User: How does a nanobody grip a site where greasy aromatic rings lie among charged side chains? The target is a SnoaL-like domain-containing protein from Actinomycetota.

Target sequence: MTDAPPISSLPAPVRASIEATNAGDLAAFLATFTPDGAVDDWGRTFTGREPIAAWSDAEYIGKNMTLEVLSAEFPDVRTVVVKASVGGDGFNGPSTFTYRIDGDEGAAVTLMQIRE

Starting nanobody: EVQLVESGGGLVQPGGSLRLSCAASGFTLSDYFTSWVRQAPGKGLEWIGRITLDGRPAYNPSLKSLVTISRDNSKNTLYLQMNSLRAEDTATYYCAKVKVEGLFAGANLEYLDYWGQGTTVTVSS

Predicted structure:
């Protein structure tokens, strides 16, 4: 049986990203990205903290999005695939968040890709 | 030309059920997100839910217990099943094409570029 992993078992920048999202903390969310990291929202790409902040205000943290981790997969040391139940204003359902992380453990997120 | 035509509205008793249809022409439903939106008399637009290219729906949390969205690709038709209807569900129901994809894009009314003319549902009090 595959249980939802505790959030503490995720790589540090991924855990921080999810915790910041659930706290509605934009500054903490942005801090999890490298300076030129990106969000890929179904093919719409927002590169750098300023474009990510604008997208987040309009469509993510600004809509009170919350993530409940349902499962996580680790296809390689730089990739975490998180399936989450997404809550928030005007959205409720599962989505897949694929995180790419840079460097050794605990570095930062280079890409947060959102798909079905 | 892109067209969306809603049908299936009418009078229904409280607690009843109704399935609305949205026939699309001029584009393929499975190439875009598509949303259902409603407007109660004297009220603003309220997003109900959307369906993705792969047919996976998501819903407004306040309405999720009421509705189910599905799509029949062979008929290029979108459906809205509504159950346990209440007087406050009286509204004109619209389907709309979403012009961009995204986590929130189907719920963002600014991204709805083609709308049907609507079908009216009345839940008798």
């Amino acid at each position: 049986m595959t249980d939802a992993p505790p959030i503490s078992s995720l790589p540090a920048p991924v855990r921080a990203s999810i915790e910041a999202t659930n706290a509605g903390d934009l500054a903490a969310f942005l801090a999890t990205f490298t300076p030129d990291g990106a969000v890929d929202d179904w093919g719409r790409t927002f590169t750098g903290r300023e474009p990510i902040a604008a997208w987040s205000d309009a469509e993510y943290i600004g809509k009170n999005m919350t993530l409940e981790v349902l499962s996580a997969e680790f296809p390689d040391v730089r990739t975490v695939v998180v399936k989450a139940s997404v809550g928030g204003d005007g959205f409720n359902g599962p989505s897949t968040f694929t995180y790419r992380i840079d460097g050794d453990e605990g570095a930062a997120v280079t890409l947060m890709q959102i798909r079905e | 030309e892109v067209q969306l035509v809603e049908s299936g509205g009418g009078l229904v008793q409280p607690g009843g059920s109704l399935r609305l249809s949205c026939a699309a022409s001029g584009f393929t439903l499975s190439d875009y997100f598509t949303s259902w939106v409603r407007q109660a008399p004297g009220k603003g637009l309220e997003w109900i839910g959307r369906i993705t290219l792969d047919g996976r729906p998501a819903y407004n949390p306040s309405l999720k217990s009421l509705v189910t969205i599905s799509r029949d690709n062979s008929k290029n038709t979108l459906y809205l099943q509504m159950n346990s209807l209440r007087a406050e569900d009286t509204a004109t129901y619209y389907c709309a094409k979403v012009k961009v994809e995204g986590l929130f894009a189907g719920a963002n009314l600014e991204y709805l570029d083609y709308w049907g003319q609507g079908t009216t549902v009345t839940v008798s009090s």

Advisor: It has to cover the rings while leaving the charges water or polar partners. Initially, binder Leu103 in CDR3 lies against target Tyr60, Phe91 and Ile114, while CDR2 meets target Glu116. All structures and outcomes here are computed predictions, with no binding measured. Numbering is sequential along each chain.

User: The first trial is Leu53Asn, at a CDR2 leucine with no steady target contact. What happens?

Advisor: It ranks better and becomes the running best. Asn53 only grazes target Trp42, so the gain may come from a polar side chain suiting the edge of the interface.

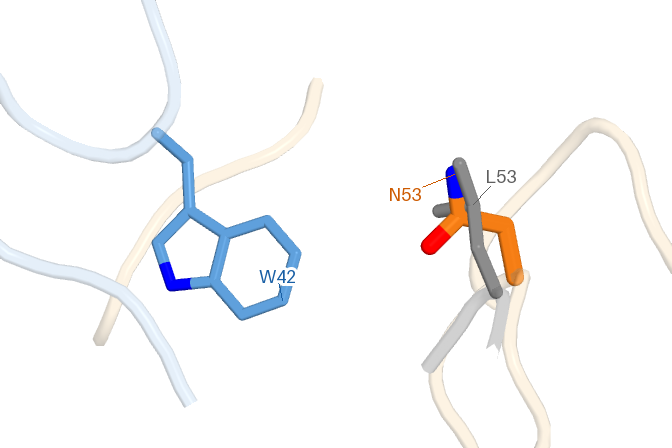
Leu53Asn beside target Trp42, with the old side chain gray, the new one orange and target residues blue. Throughout, dashed lines are the polar contacts of just the one model drawn; a bond that most other predictions lack is treated as absent in the text.

User: What about Phe33Trp/Arg56Thr? Binder Phe33 rests on target Trp42, and Arg56 on target Glu116.

Advisor: The pair ranks worse. Both new residues keep those partners, and Thr56 adds a hydrogen bond to Glu116. However, binder Arg50 loses its salt bridge to that glutamate and binder Asp54 sits near it, possibly adding repulsion. Neither change can be blamed separately from this trial.

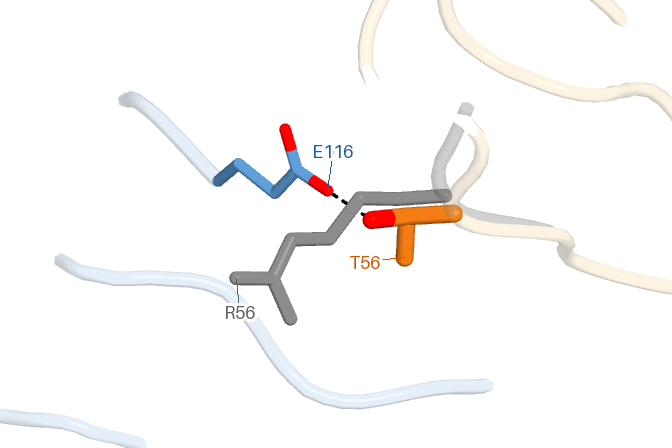
Arg56Thr beside target Glu116.

User: Arg50Tyr/Glu101Asp replaces that bridging arginine, plus a glutamate that touches target Trp42 and makes a backbone hydrogen bond with target Arg44. How does it fare?

Advisor: It ranks far worse, and the nanobody cannot be placed reliably. Either replacing the arginine or shortening the acid could be responsible.

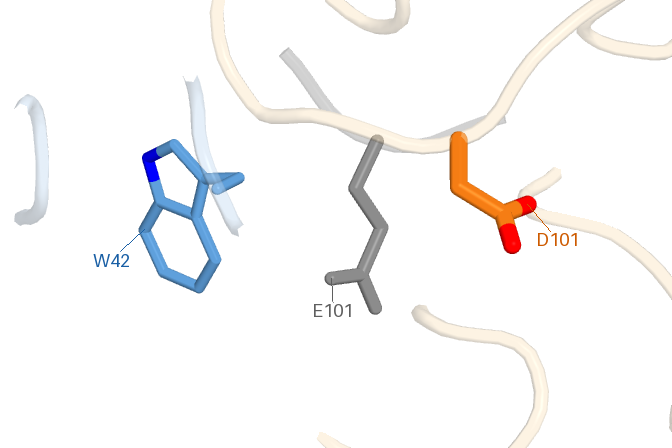
Glu101Asp beside target Trp42.

User: And Val98Leu, at a CDR3 valine without a lasting target contact?

Advisor: This ranks far worse, leaving the binding geometry uncertain. Contacts do not explain it, though the valine may support the loop's shape.

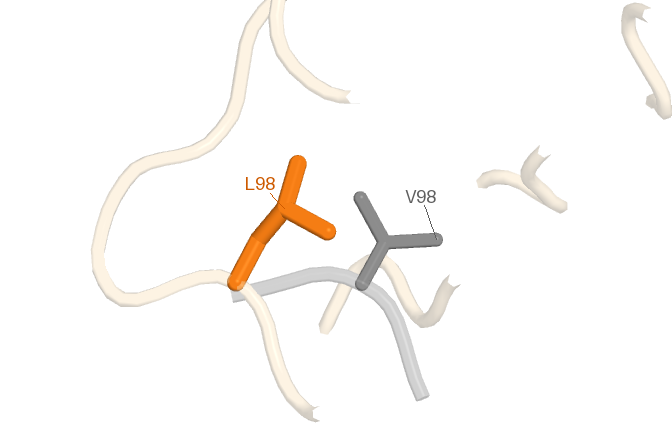
Val98Leu, with no target residue close enough to draw.

User: What does Arg50Ile do, exchanging the salt bridge partner of target Glu116 for a hydrocarbon?

Advisor: The variant ranks far worse, with no dependable complex. Both replacements of Arg50 remove a long, positive side chain, which may matter for charge balance or for the nanobody's own packing.

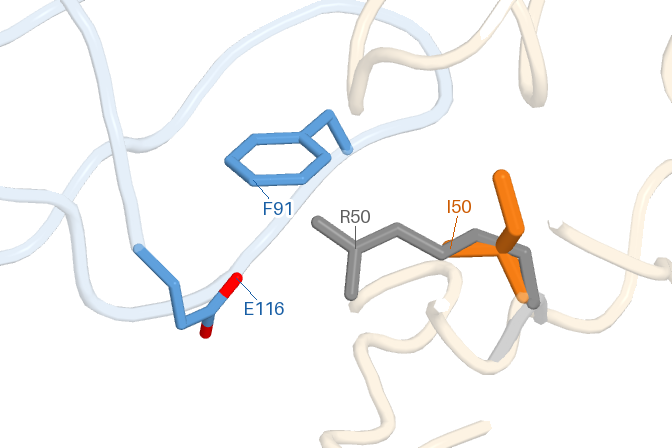
Arg50Ile laid onto the earlier design's pose, with target Phe91 and Glu116.

User: In Asn53Ser/Val100Lys, the asparagine brushes target Trp42 and the valine leans on target Arg44. What follows?

Advisor: A far worse ranking, without a settled placement. Lysine could be repelled by Arg44, but the serine's effect is not separated out.

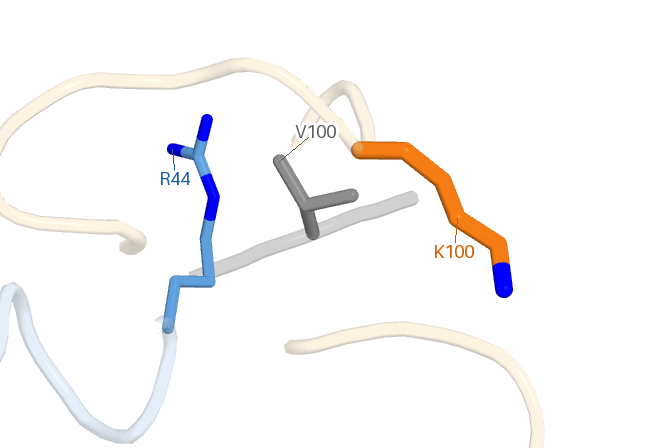
Val100Lys beside target Arg44.

User: How about Ala107Val/Tyr111Phe? Binder Ala107 just reaches target Gly90, while Tyr111 touches and hydrogen-bonds to target Glu59.

Advisor: Together they rank far worse, and no trustworthy arrangement emerges. Phenylalanine lacks the hydroxyl that can bond to Glu59, and valine adds bulk near the target backbone. Either might hurt.

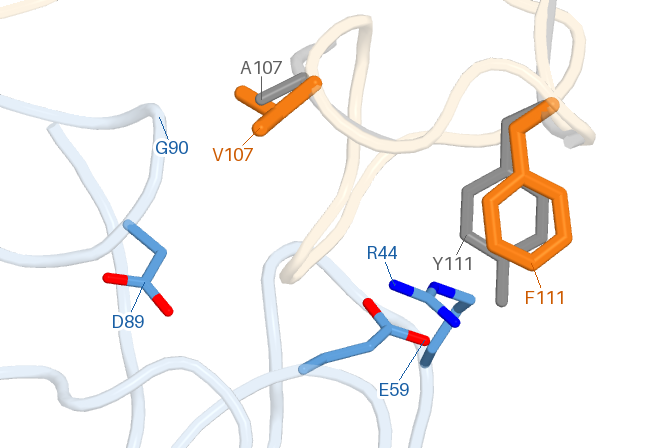
Ala107Val/Tyr111Phe laid onto the earlier design's pose, with target Arg44, Glu59, Asp89 and Gly90.

User: Leu103Phe alters the leucine among target Tyr60, Phe91 and Ile114, which also has a backbone hydrogen bond to target Asp41. Does a ring suit it?

Advisor: It ranks far worse, and its contacts cannot be read with confidence. Both side chains are hydrophobic, so shape is the likely issue: a rigid ring may not fit where a branched leucine does.

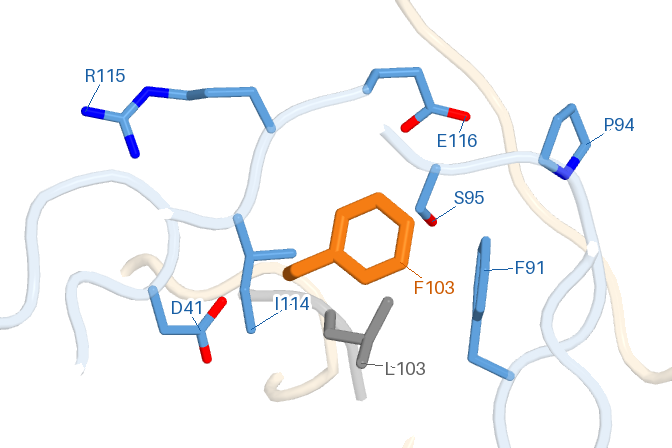
Leu103Phe among target residues including Asp41, Phe91, Pro94 and Ile114.

User: And Tyr59Leu/Val100Tyr? Binder Tyr59 lightly contacts target Phe91 and Asn92, and Val100 meets target Arg44.

Advisor: This combination ranks worse. Leu59 retains only a light touch on Asn92, while Tyr100 still lies against Arg44. The contacts differ too little to identify a cause.

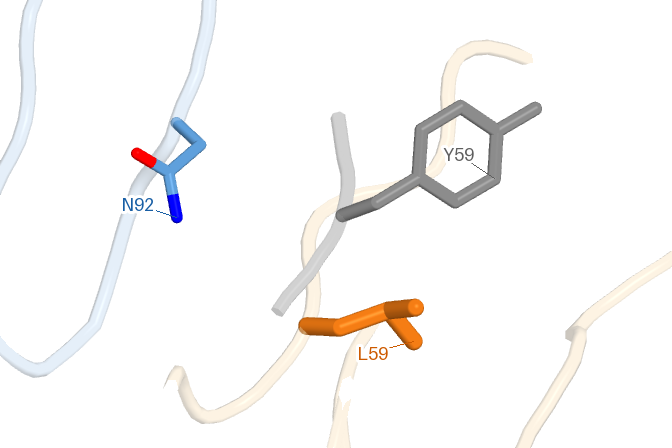
Tyr59Leu beside target Asn92.

User: What if Val100Trp alone enlarges that neighbor of target Arg44?

Advisor: It ranks worse than the running best. Tryptophan rests against Arg44 but gains no other partner. Aromatic rings can stack favorably with arginine, yet the added bulk seems unhelpful here.

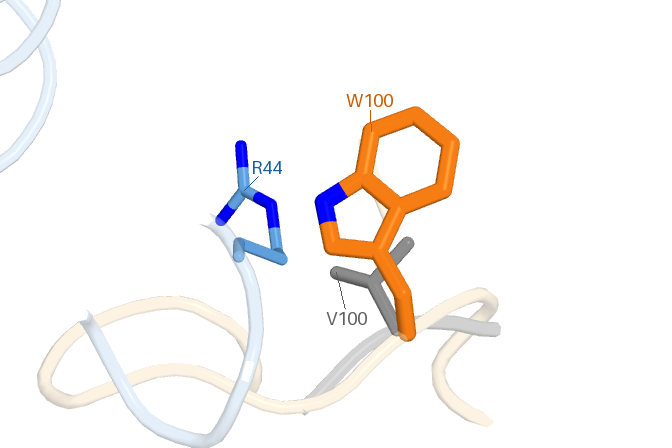
Val100Trp beside target Arg44.

User: And Val100Gly, removing the side chain that meets target Arg44?

Advisor: Glycine ranks far worse, with the complex poorly defined. Since both larger and smaller residues lose ground, compact, branched valine may help hold CDR3 in shape.

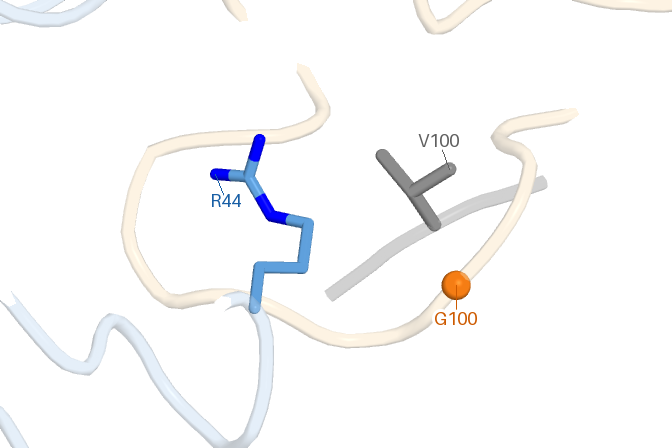
Val100Gly beside target Arg44.

User: Asn53Lys/Val98Asp puts charges at the light contact with target Trp42 and at the valine with no steady partner. What is the result?

Advisor: The design ranks far worse and has no reliable docking. Aspartate might disturb a structural role of Val98, as suspected for leucine, although the lysine could contribute.

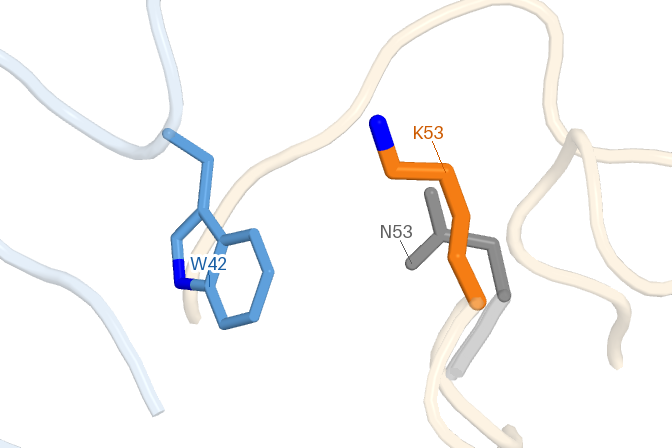
Asn53Lys beside target Trp42.

User: How does Arg56Thr fare by itself, replacing the arginine lying against target Glu116?

Advisor: It ranks better and joins Leu53Asn in the running best. Thr56 now rests on target Pro94, and binder Leu103 gains target Trp42, suggesting that the smaller residue lets the interface settle differently.

The gain comes despite binder Asp54 nearing Glu116 and the loss of Arg50's salt bridge, so that bridge alone is unlikely to explain the arginine's importance. Binder Trp47 and Val100 also let go of target Gly90 and Arg44, respectively. The earlier Phe33Trp/Arg56Thr setback now points to the tryptophan, at least in that pairing.

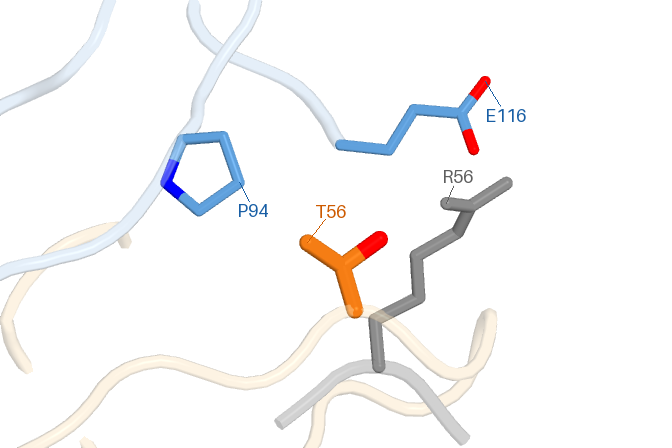
Arg56Thr with target Pro94 and Glu116.

User: What about Asp54Glu/Phe104Tyr? Binder Asp54 is near the like charge of target Glu116, and Phe104 lies against target Glu59, Lys63, Met65 and Phe91.

Advisor: The pair ranks better, and both changes are carried forward. Glu54 now touches Glu116, although both remain negative. Tyr104 keeps the same neighbors, and binder Leu103 picks up target Tyr60. A hydroxyl may suit the ring's partly charged surroundings, and the longer acid may have more freedom to position its charge, but neither change can be credited alone.

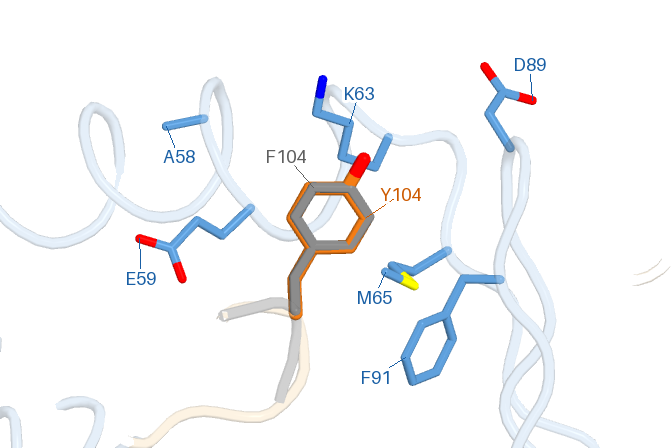
Phe104Tyr among target Ala58, Glu59, Lys63, Met65, Asp89 and Phe91.

User: Consider Asn53Val/Leu103Lys. Binder Asn53 now skims target Trp42 and Glu116, while Leu103 contacts target Trp42, Tyr60, Val86, Phe91 and Ile114. Where does it rank?

Advisor: Far worse, with no convincing placement. Burying a lysine's charge among these hydrophobic side chains is a plausible cost, though the valine may share responsibility.

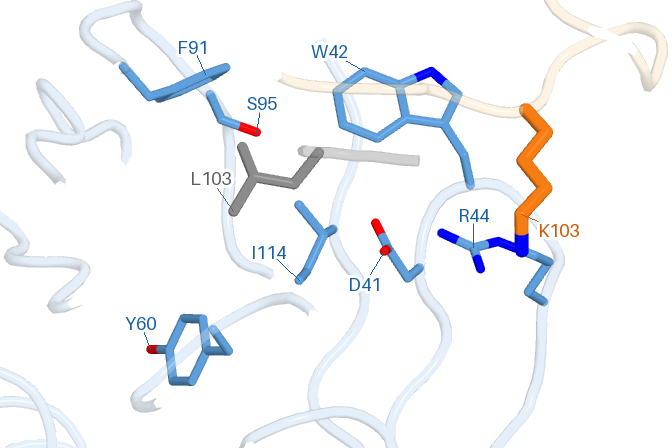
Leu103Lys laid onto the earlier design's pose, with target residues including Asp41, Trp42, Tyr60, Phe91 and Ile114.

User: Thr52Ala/Leu103Trp changes that same leucine and a threonine that touches and hydrogen-bonds to target Glu116. What happens?

Advisor: This also ranks far worse, and the interface is unresolved. Alanine has no hydroxyl to offer, and tryptophan may crowd the pocket, consistent with the phenylalanine result.

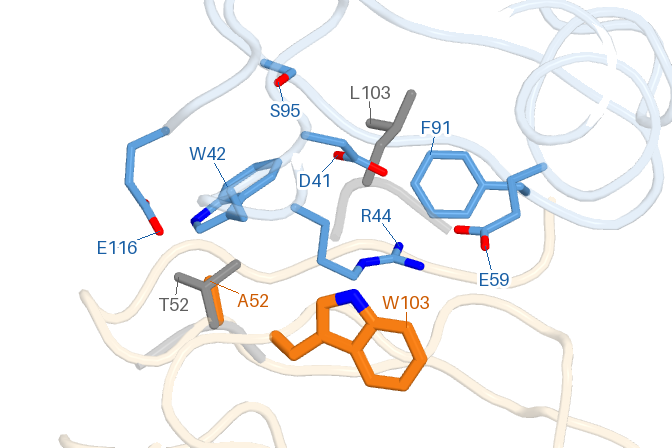
Thr52Ala/Leu103Trp laid onto the earlier design's pose, with target residues including Asp41, Trp42, Phe91 and Glu116.

User: And Thr52Gln, which swaps that hydrogen-bond partner of target Glu116 for a longer polar residue?

Advisor: Glutamine ranks far worse. It contacts target Trp42 and Glu116 but loses the hydrogen bond. Binder Glu54 and Gly55 gain backbone hydrogen bonds to Glu116, and binder Arg50 meets target Phe91, yet these do not compensate. Threonine's short reach and hydroxyl probably provide a particular fit.

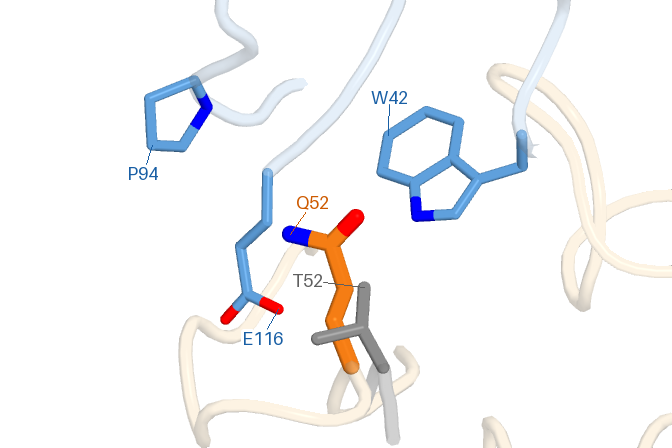
Thr52Gln with target Trp42, Pro94 and Glu116.

User: Which design is best overall?

Advisor: The one carrying Leu53Asn/Asp54Glu/Arg56Thr/Phe104Tyr. It ranks far better than the start, and its interface is predicted with confidence.

Final sequence: EVQLVESGGGLVQPGGSLRLSCAASGFTLSDYFTSWVRQAPGKGLEWIGRITNEGTPAYNPSLKSLVTISRDNSKNTLYLQMNSLRAEDTATYYCAKVKVEGLYAGANLEYLDYWGQGTTVTVSS

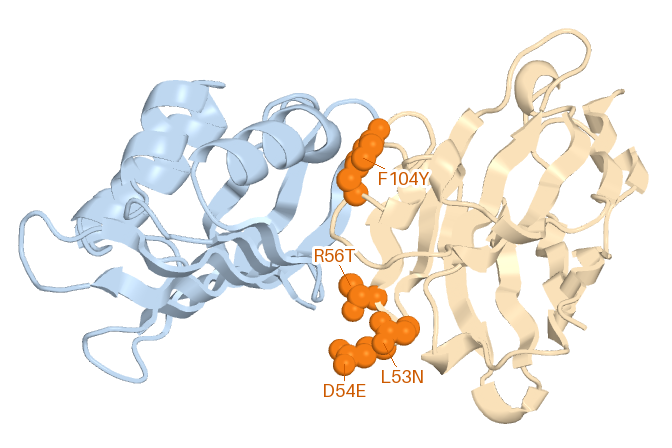
The final complex, with the target pale blue, the binder pale orange and side chains that differ from the start as orange spheres.

User: What does this target want from a binder?

Advisor: The predictions favor leucine at binder position 103, nestled among target Trp42, Tyr60, Val86, Phe91 and Ile114, with a backbone hydrogen bond to Asp41. Nearby, binder Tyr104 spans a mixed hydrophobic and charged patch, Tyr111 bonds to target Glu59, and binder Phe33 and Glu101 cover target Trp42. Binder Trp47, Ala58, Tyr59, Pro61 and Lys64 line the target's Gly90 to Asn92 stretch.

In CDR2 they favor small polar residues: Thr52 and Thr56, both hydrogen-bonded to target Glu116 in the final model, and Asn53 at the edge. Glu54 is favored together with Tyr104.

They also favor keeping binder Arg50, Val98 and Val100, even though none has a steady target contact in the final model. They argue against bulky rings at 103 or 100, glycine at 100 and replacing Thr52. On the weaker evidence of paired changes, they also discourage a charge at 103, tryptophan at 33 and removing the hydroxyl at 111.